# Shaping a nanobody against a DUF190 protein

The starting design is a nanobody that sits against a helical face of a DUF190 domain-containing protein from Methanococcales, using both its CDR loops and its framework.

Target sequence: MKKISAKLLRIYLKEEDKYGKELLINSIIKTLKSNGIAGATVFKGYCGYGTRGFSRIDILRLSMNLPAVIECIDYEEKLNDIMPKLVEMVSENGLITVQDIEVFKELKK

Starting nanobody: QVQLQESGGGLVQAGGSLRLSCAASGSDVRKSTTTWYRQAPGKQREWVATMLSKGRILYASSVEGRFTLSRDNAKNTVYLQMNSLKPEDTAVYYCNLFQGPSTYWGQGTQVTVSS

Co-folded model of the target and the binder:
């Protein structure tokens, strides 16, 4: 097993965010899969805050839109090709981060 | 059927300018994400600039301040104005259009910057 350089992508958003008629999370997962990303995991947050304030402190809006994170790992080339699509879908409502990582498993090219 | 036609490439001296065009048919650039990529021989394709559907524009740090995206809605065309060109800007420039979930590529246009 060899050590491989790759990128860790994280997308910070909220569970009930929408893209058109569909949940944003679902649309992102479909986009990642259809563009050949090897896999993705969704983590659900208990609570959090950011530029949209606390997810649980949305007084007068009557909904709790909890934080979530979509995480995937792949090569820089694949992620660069999909990044503009992800930025378009996430828009101003979330955050996308990319980190350099080393992986101890071969990734599909 | 969506088609993209890049044009405006060519040979220019360092410090010069070029304006690339990406004319779309079969899709509306106002409802799409338009991205320019470039690829030099033997190198990975590099992101250059993106215009999001709402009009927000993002630039790679290597071109920010020198390159400008704009859009002509009547001609359904996105432009990349490239100023203060450097030899390292030499590449084939590709237009990409995302109208989710579909993505489309142009054929590319060569930009060569001589020293």

Numbering runs sequentially along each chain, not by an antibody scheme. Framework residues Y37 and R45 hold target D81, while T35 and T50 rest on target P84. The loops also meet target K85, V87, E88 and M89. All structures and binding outcomes here come from prediction rather than measurement.

## 1. T35->V

Binder T35, in CDR1, lies against target P84, so what happens with the similarly sized valine? Predicted affinity is far lower, and no reliable pose emerges. Valine replaces a hydroxyl with a methyl, suggesting that the hydroxyl matters, though the contacts do not show why.

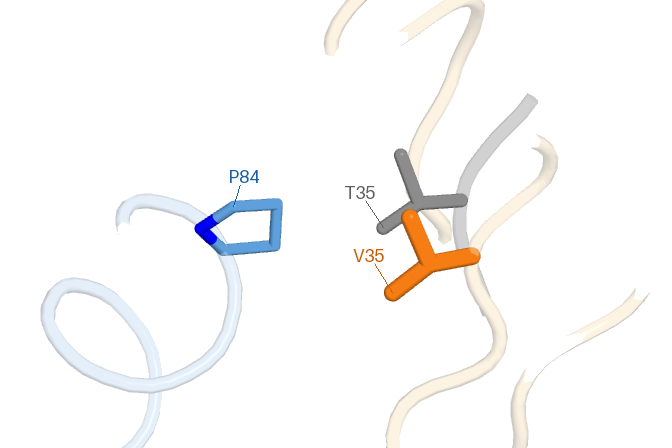
T35->V beside target P84, with the old side chain gray, the new one orange and target residues blue. Throughout, dashed lines are the polar contacts of just the one model drawn; some don't hold up in repeat predictions, and the text doesn't count them.

## 2. T33->H/S53->Y/F98->E

Binder T33 and S53 hydrogen-bond to target E88, and F98 covers target K85, E88 and M89; how does replacing all three fare? The variant underperforms badly in silico and lacks a dependable pose. Crowding or charge repulsion near target E88 could contribute, but no single change can be blamed.

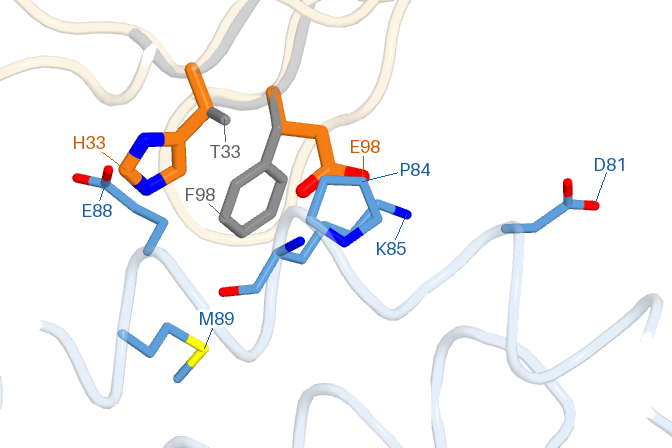
F98->E and T33->H, laid onto the earlier pose near target K85, E88 and M89.

## 3. S53->Q

Can glutamine stand in for CDR2's S53, which bonds to target E88 through both backbone and side chain? Predicted affinity is lower, and the placement becomes uncertain. Glutamine may be too long to reproduce serine's close-range bond.

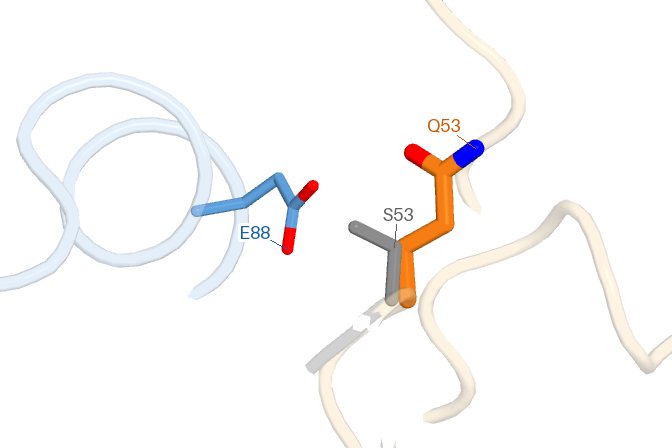
S53->Q beside target E88.

## 4. F98->Y

What does a hydroxyl do to CDR3's F98, whose ring lies on target K85, E88 and M89? The change is predicted to be very damaging. No convincing pose remains, perhaps because the hydroxyl would be buried without a partner.

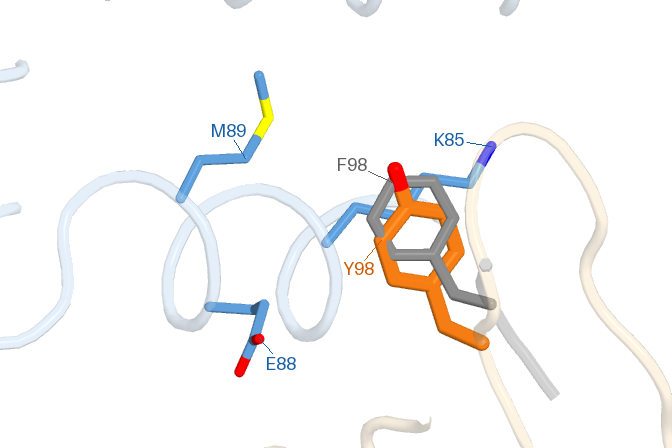
F98->Y with target K85, E88 and M89.

## 5. L52->F

CDR2's L52 touches target V87 and E88, so how does an aromatic ring compare? It is predicted to be tolerated, with no clear gain, and the working design keeps leucine. Phenylalanine holds the same contacts and also reaches target P84, suggesting room for another nonpolar shape.

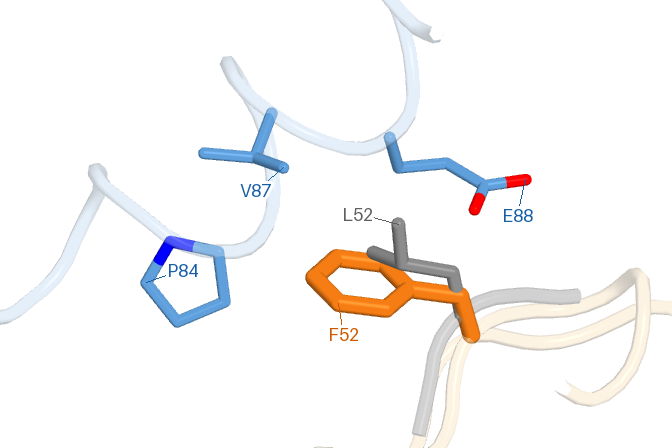
L52->F with target P84, V87 and E88.

## 6. T33->Y/L52->K/L58->I

Binder T33 bonds to target E88, L52 meets target V87 and E88, and L58 grazes that valine; what if they change together? Predicted affinity is much lower, with no settled pose. Bulk at 33 or charge at 52 might be responsible, but the effects cannot be separated.

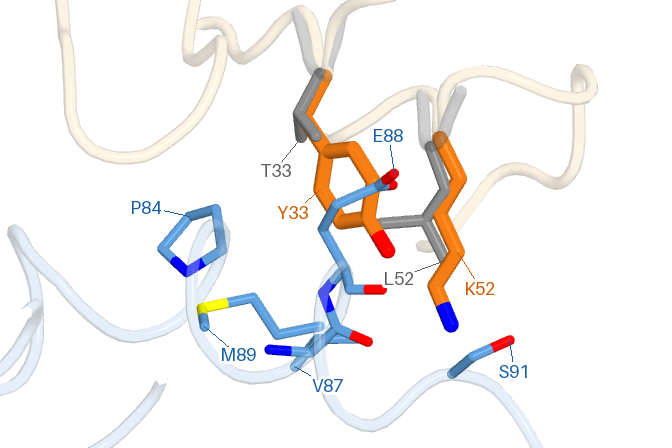
L52->K and T33->Y, laid onto the earlier pose near target P84, V87 and E88.

## 7. T33->R

CDR1's T33 hydrogen-bonds to the target's acidic E88, so how does a positive side chain fare? It underperforms severely in silico, and the nanobody cannot be placed reliably. Arginine probably needs more room than this spot offers, despite its complementary charge.

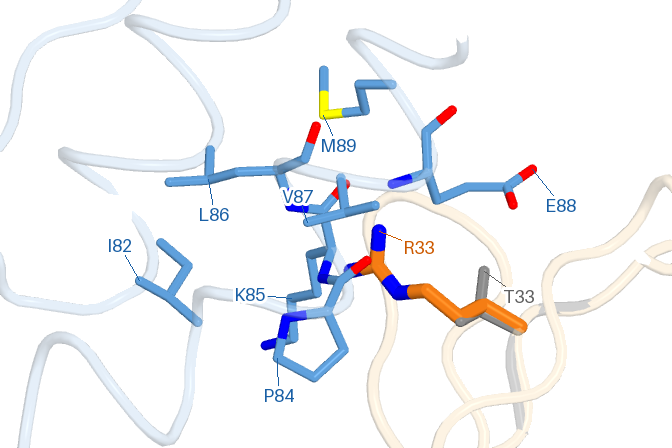
T33->R, laid onto the earlier pose near target P84, K85 and E88.

## 8. T35->K

What follows when lysine takes over binder T35's place against target P84? The change is predicted to be highly damaging and leaves no clear pose. A long, charged side chain likely fits poorly against proline's nonpolar ring.

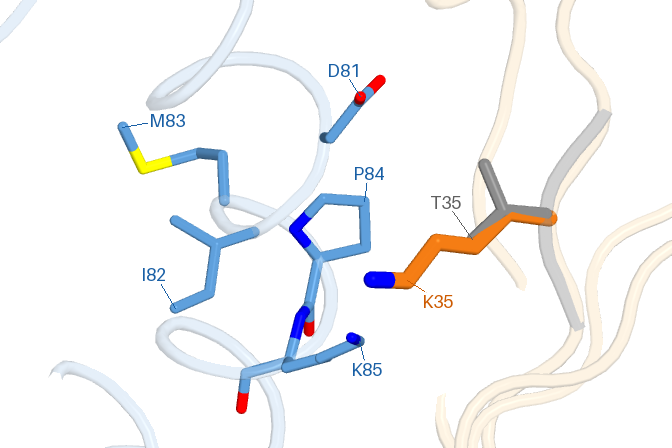
T35->K, laid onto the earlier pose near target D81, P84 and K85.

## 9. S53->N

Can asparagine, a shorter amide than glutamine, take on binder S53's hydrogen bonding to target E88? Predicted affinity is far lower, without a trustworthy pose. Both amides fall short, which points to a need for serine's small size or hydroxyl geometry.

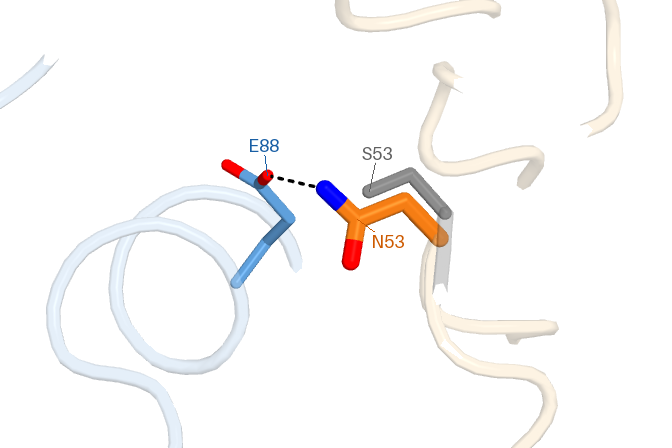
S53->N beside target E88.

## 10. F98->W

How does tryptophan compare with binder F98 against target K85, E88 and M89? It outperforms phenylalanine in silico, and W98 enters the working design. The same target residues are contacted, so the broader ring may simply cover their nonpolar parts better, without tyrosine's protruding hydroxyl.

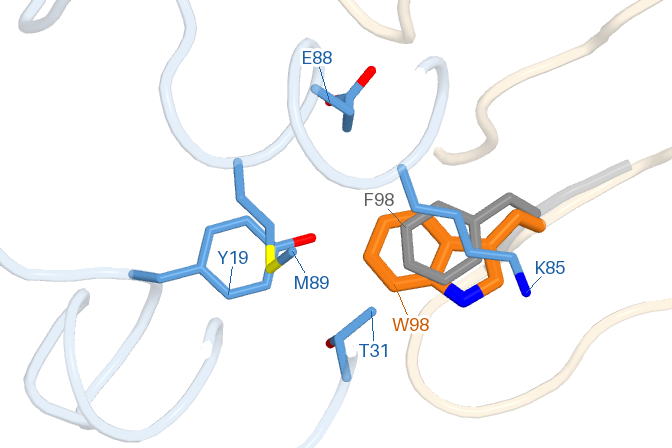
F98->W with target Y19, T31, K85, E88 and M89.

## 11. T33->P/T35->A/L52->Y

Binder T33, T35 and L52 together cover target P84, V87 and E88; what comes of exchanging them all? The variant greatly underperforms the working design in silico, with no well-defined pose. Proline cannot supply threonine's hydrogen bond to target E88, though either accompanying change could matter as much.

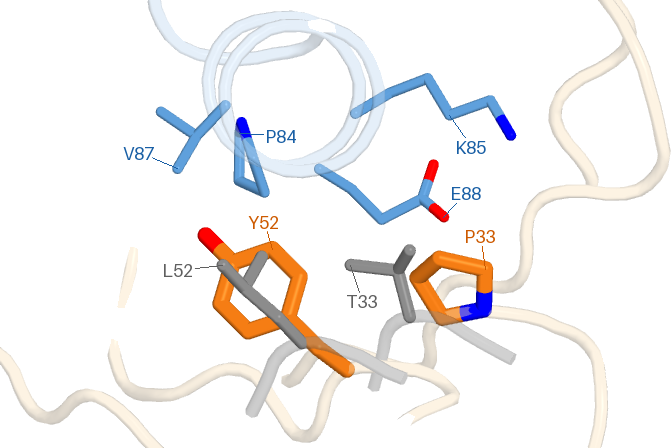
L52->Y and T33->P with target P84, K85, V87 and E88.

## 12. T103->L

In the working design, CDR3's T103 touches and hydrogen-bonds to target K85, so what does leucine do there? Predicted affinity is much lower, and the pose is unresolved. A larger, purely nonpolar side chain may be a poor neighbor for lysine's charged tip.

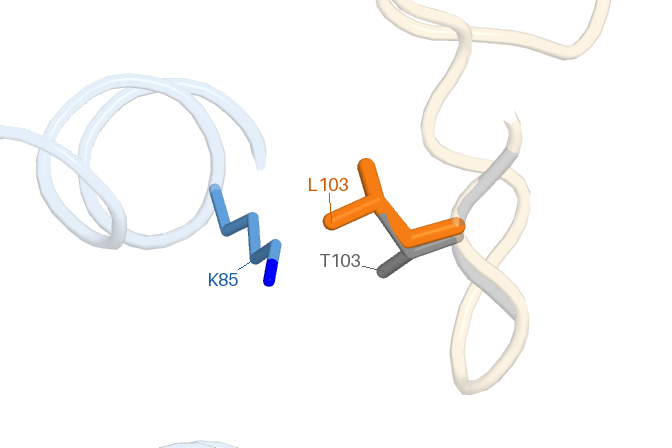
T103->L beside target K85.

## 13. T50->D

CDR2's T50 rests on target P84; how does aspartate fare in its place? The change is predicted to be severely damaging, with no credible pose. Burying a carboxylate against proline would likely strip away its water without compensation.

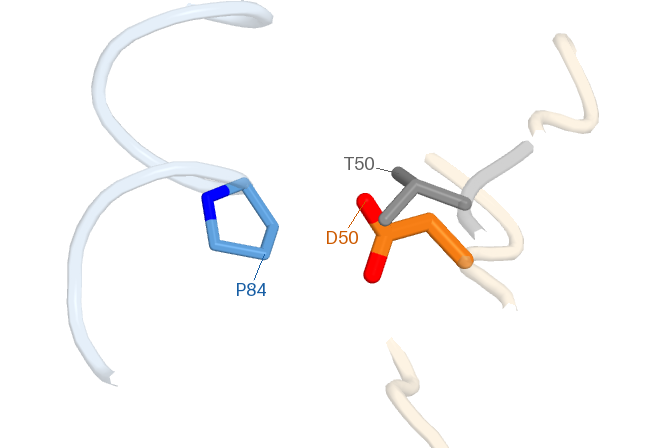
T50->D beside target P84.

## 14. G100->Y

What happens when CDR3's G100, which has no consistent target contact, becomes tyrosine? Predicted affinity is higher, and Y100 joins W98 in the working design. It lies against target Y19 and S27 and hydrogen-bonds to target E22, probably helping by extending the interface to a neighboring loop and helix.

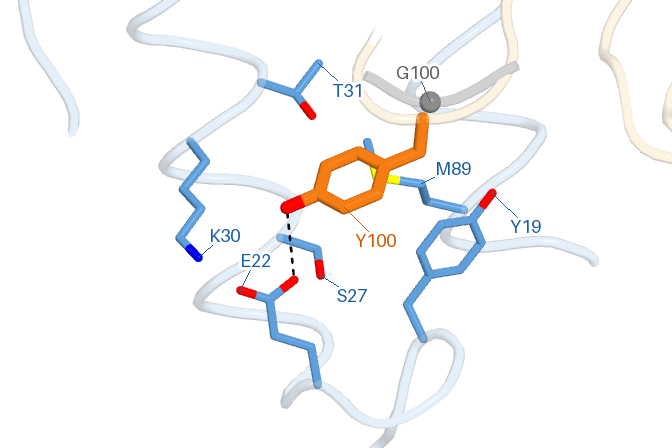
G100->Y with target Y19, E22 and S27.

## 15. L52->Y

Binder L52 still meets target V87 and E88, so what does tyrosine do as a lone change? It underperforms by a wide margin in silico. Y52 keeps those contacts and adds target P84, and Y100 reaches target M89, but T33 loses its packing against target P84 and E88. Since phenylalanine is tolerated in the starting design, the extra hydroxyl may be shifting the fit.

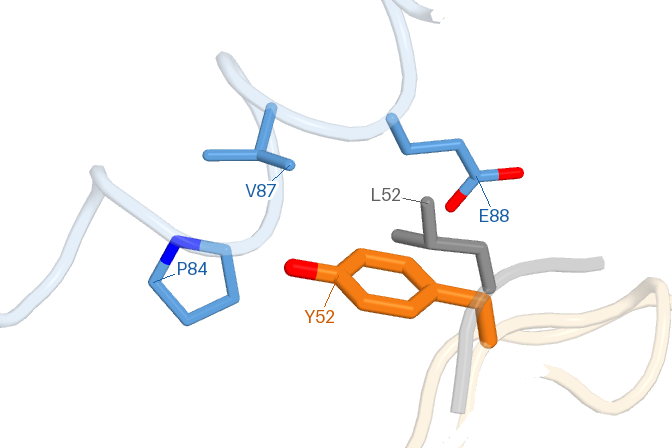
L52->Y with target P84, V87 and E88.

## 16. R56->T

CDR2's R56 only brushes target S91; does a short, neutral replacement matter? Predicted affinity is essentially unchanged, and the working design retains arginine. Threonine makes no lasting contact, suggesting that this position contributes little.

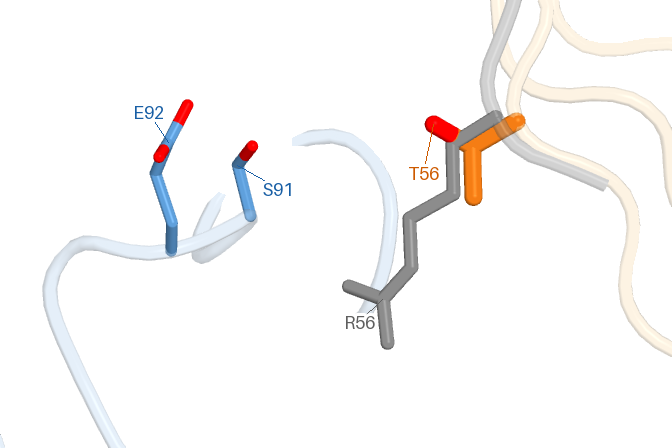
R56->T near target S91 and E92.

## 17. T50->L/S102->D/T103->S

Binder T50 meets target P84, S102 in CDR3 has no regular partner, and T103 bonds to target K85; how do these changes fare together? The combination is predicted to be advantageous and is carried forward. L50 stays on target P84, now joined by framework W47, while D102 remains unengaged and S103 only skims target K85. Binder T33 loses contact with target P84, and Y37 loses its bond to the backbone of target N80. Better nonpolar cover of the proline may outweigh these losses, but no change can be credited alone.

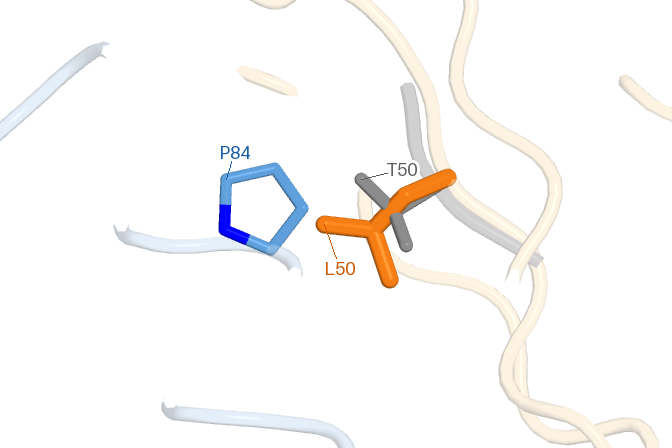
T50->L beside target P84.

## The resulting design

The best design overall carries T50->L/F98->W/G100->Y/S102->D/T103->S, and its predicted affinity is far higher than that of the start.

Final sequence: QVQLQESGGGLVQAGGSLRLSCAASGSDVRKSTTTWYRQAPGKQREWVALMLSKGRILYASSVEGRFTLSRDNAKNTVYLQMNSLKPEDTAVYYCNLWQYPDSYWGQGTQVTVSS

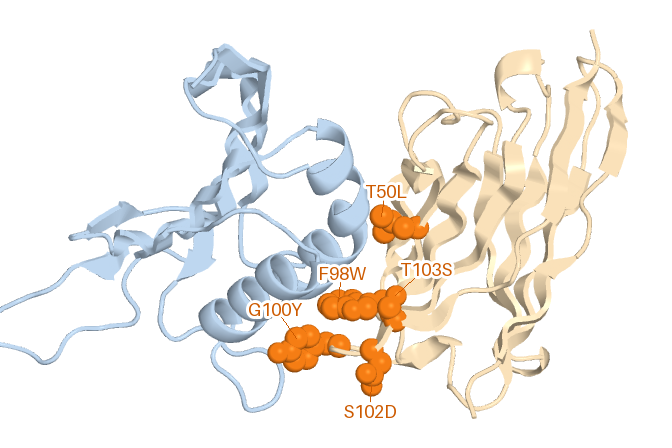
The whole final complex, with the target pale blue, the binder pale orange and side chains that differ from the start as orange spheres.

## What this target wants from a binder

The predictions favor small hydroxyl-bearing residues close to the target helix: T33 and S53 bonding to target E88, and T35 beside target P84. Around them they favor hydrophobic side chains, with W47 and L50 on target P84, leucine or phenylalanine at 52 on target V87, and W98 across target K85, E88 and M89. Framework Y37 and R45 hold target D81, through a backbone hydrogen bond and a salt bridge respectively, while Y100 extends the interface to target Y19, E22 and S27. Binder position 103 appears to suit a small polar residue.

The predictions disfavor charge at binder positions 33, 35 and 50, amides at 53, tyrosine at 52 or 98, and leucine at 103. Even valine at 35 is predicted to be costly, so a similar shape is no guarantee of a similar fit.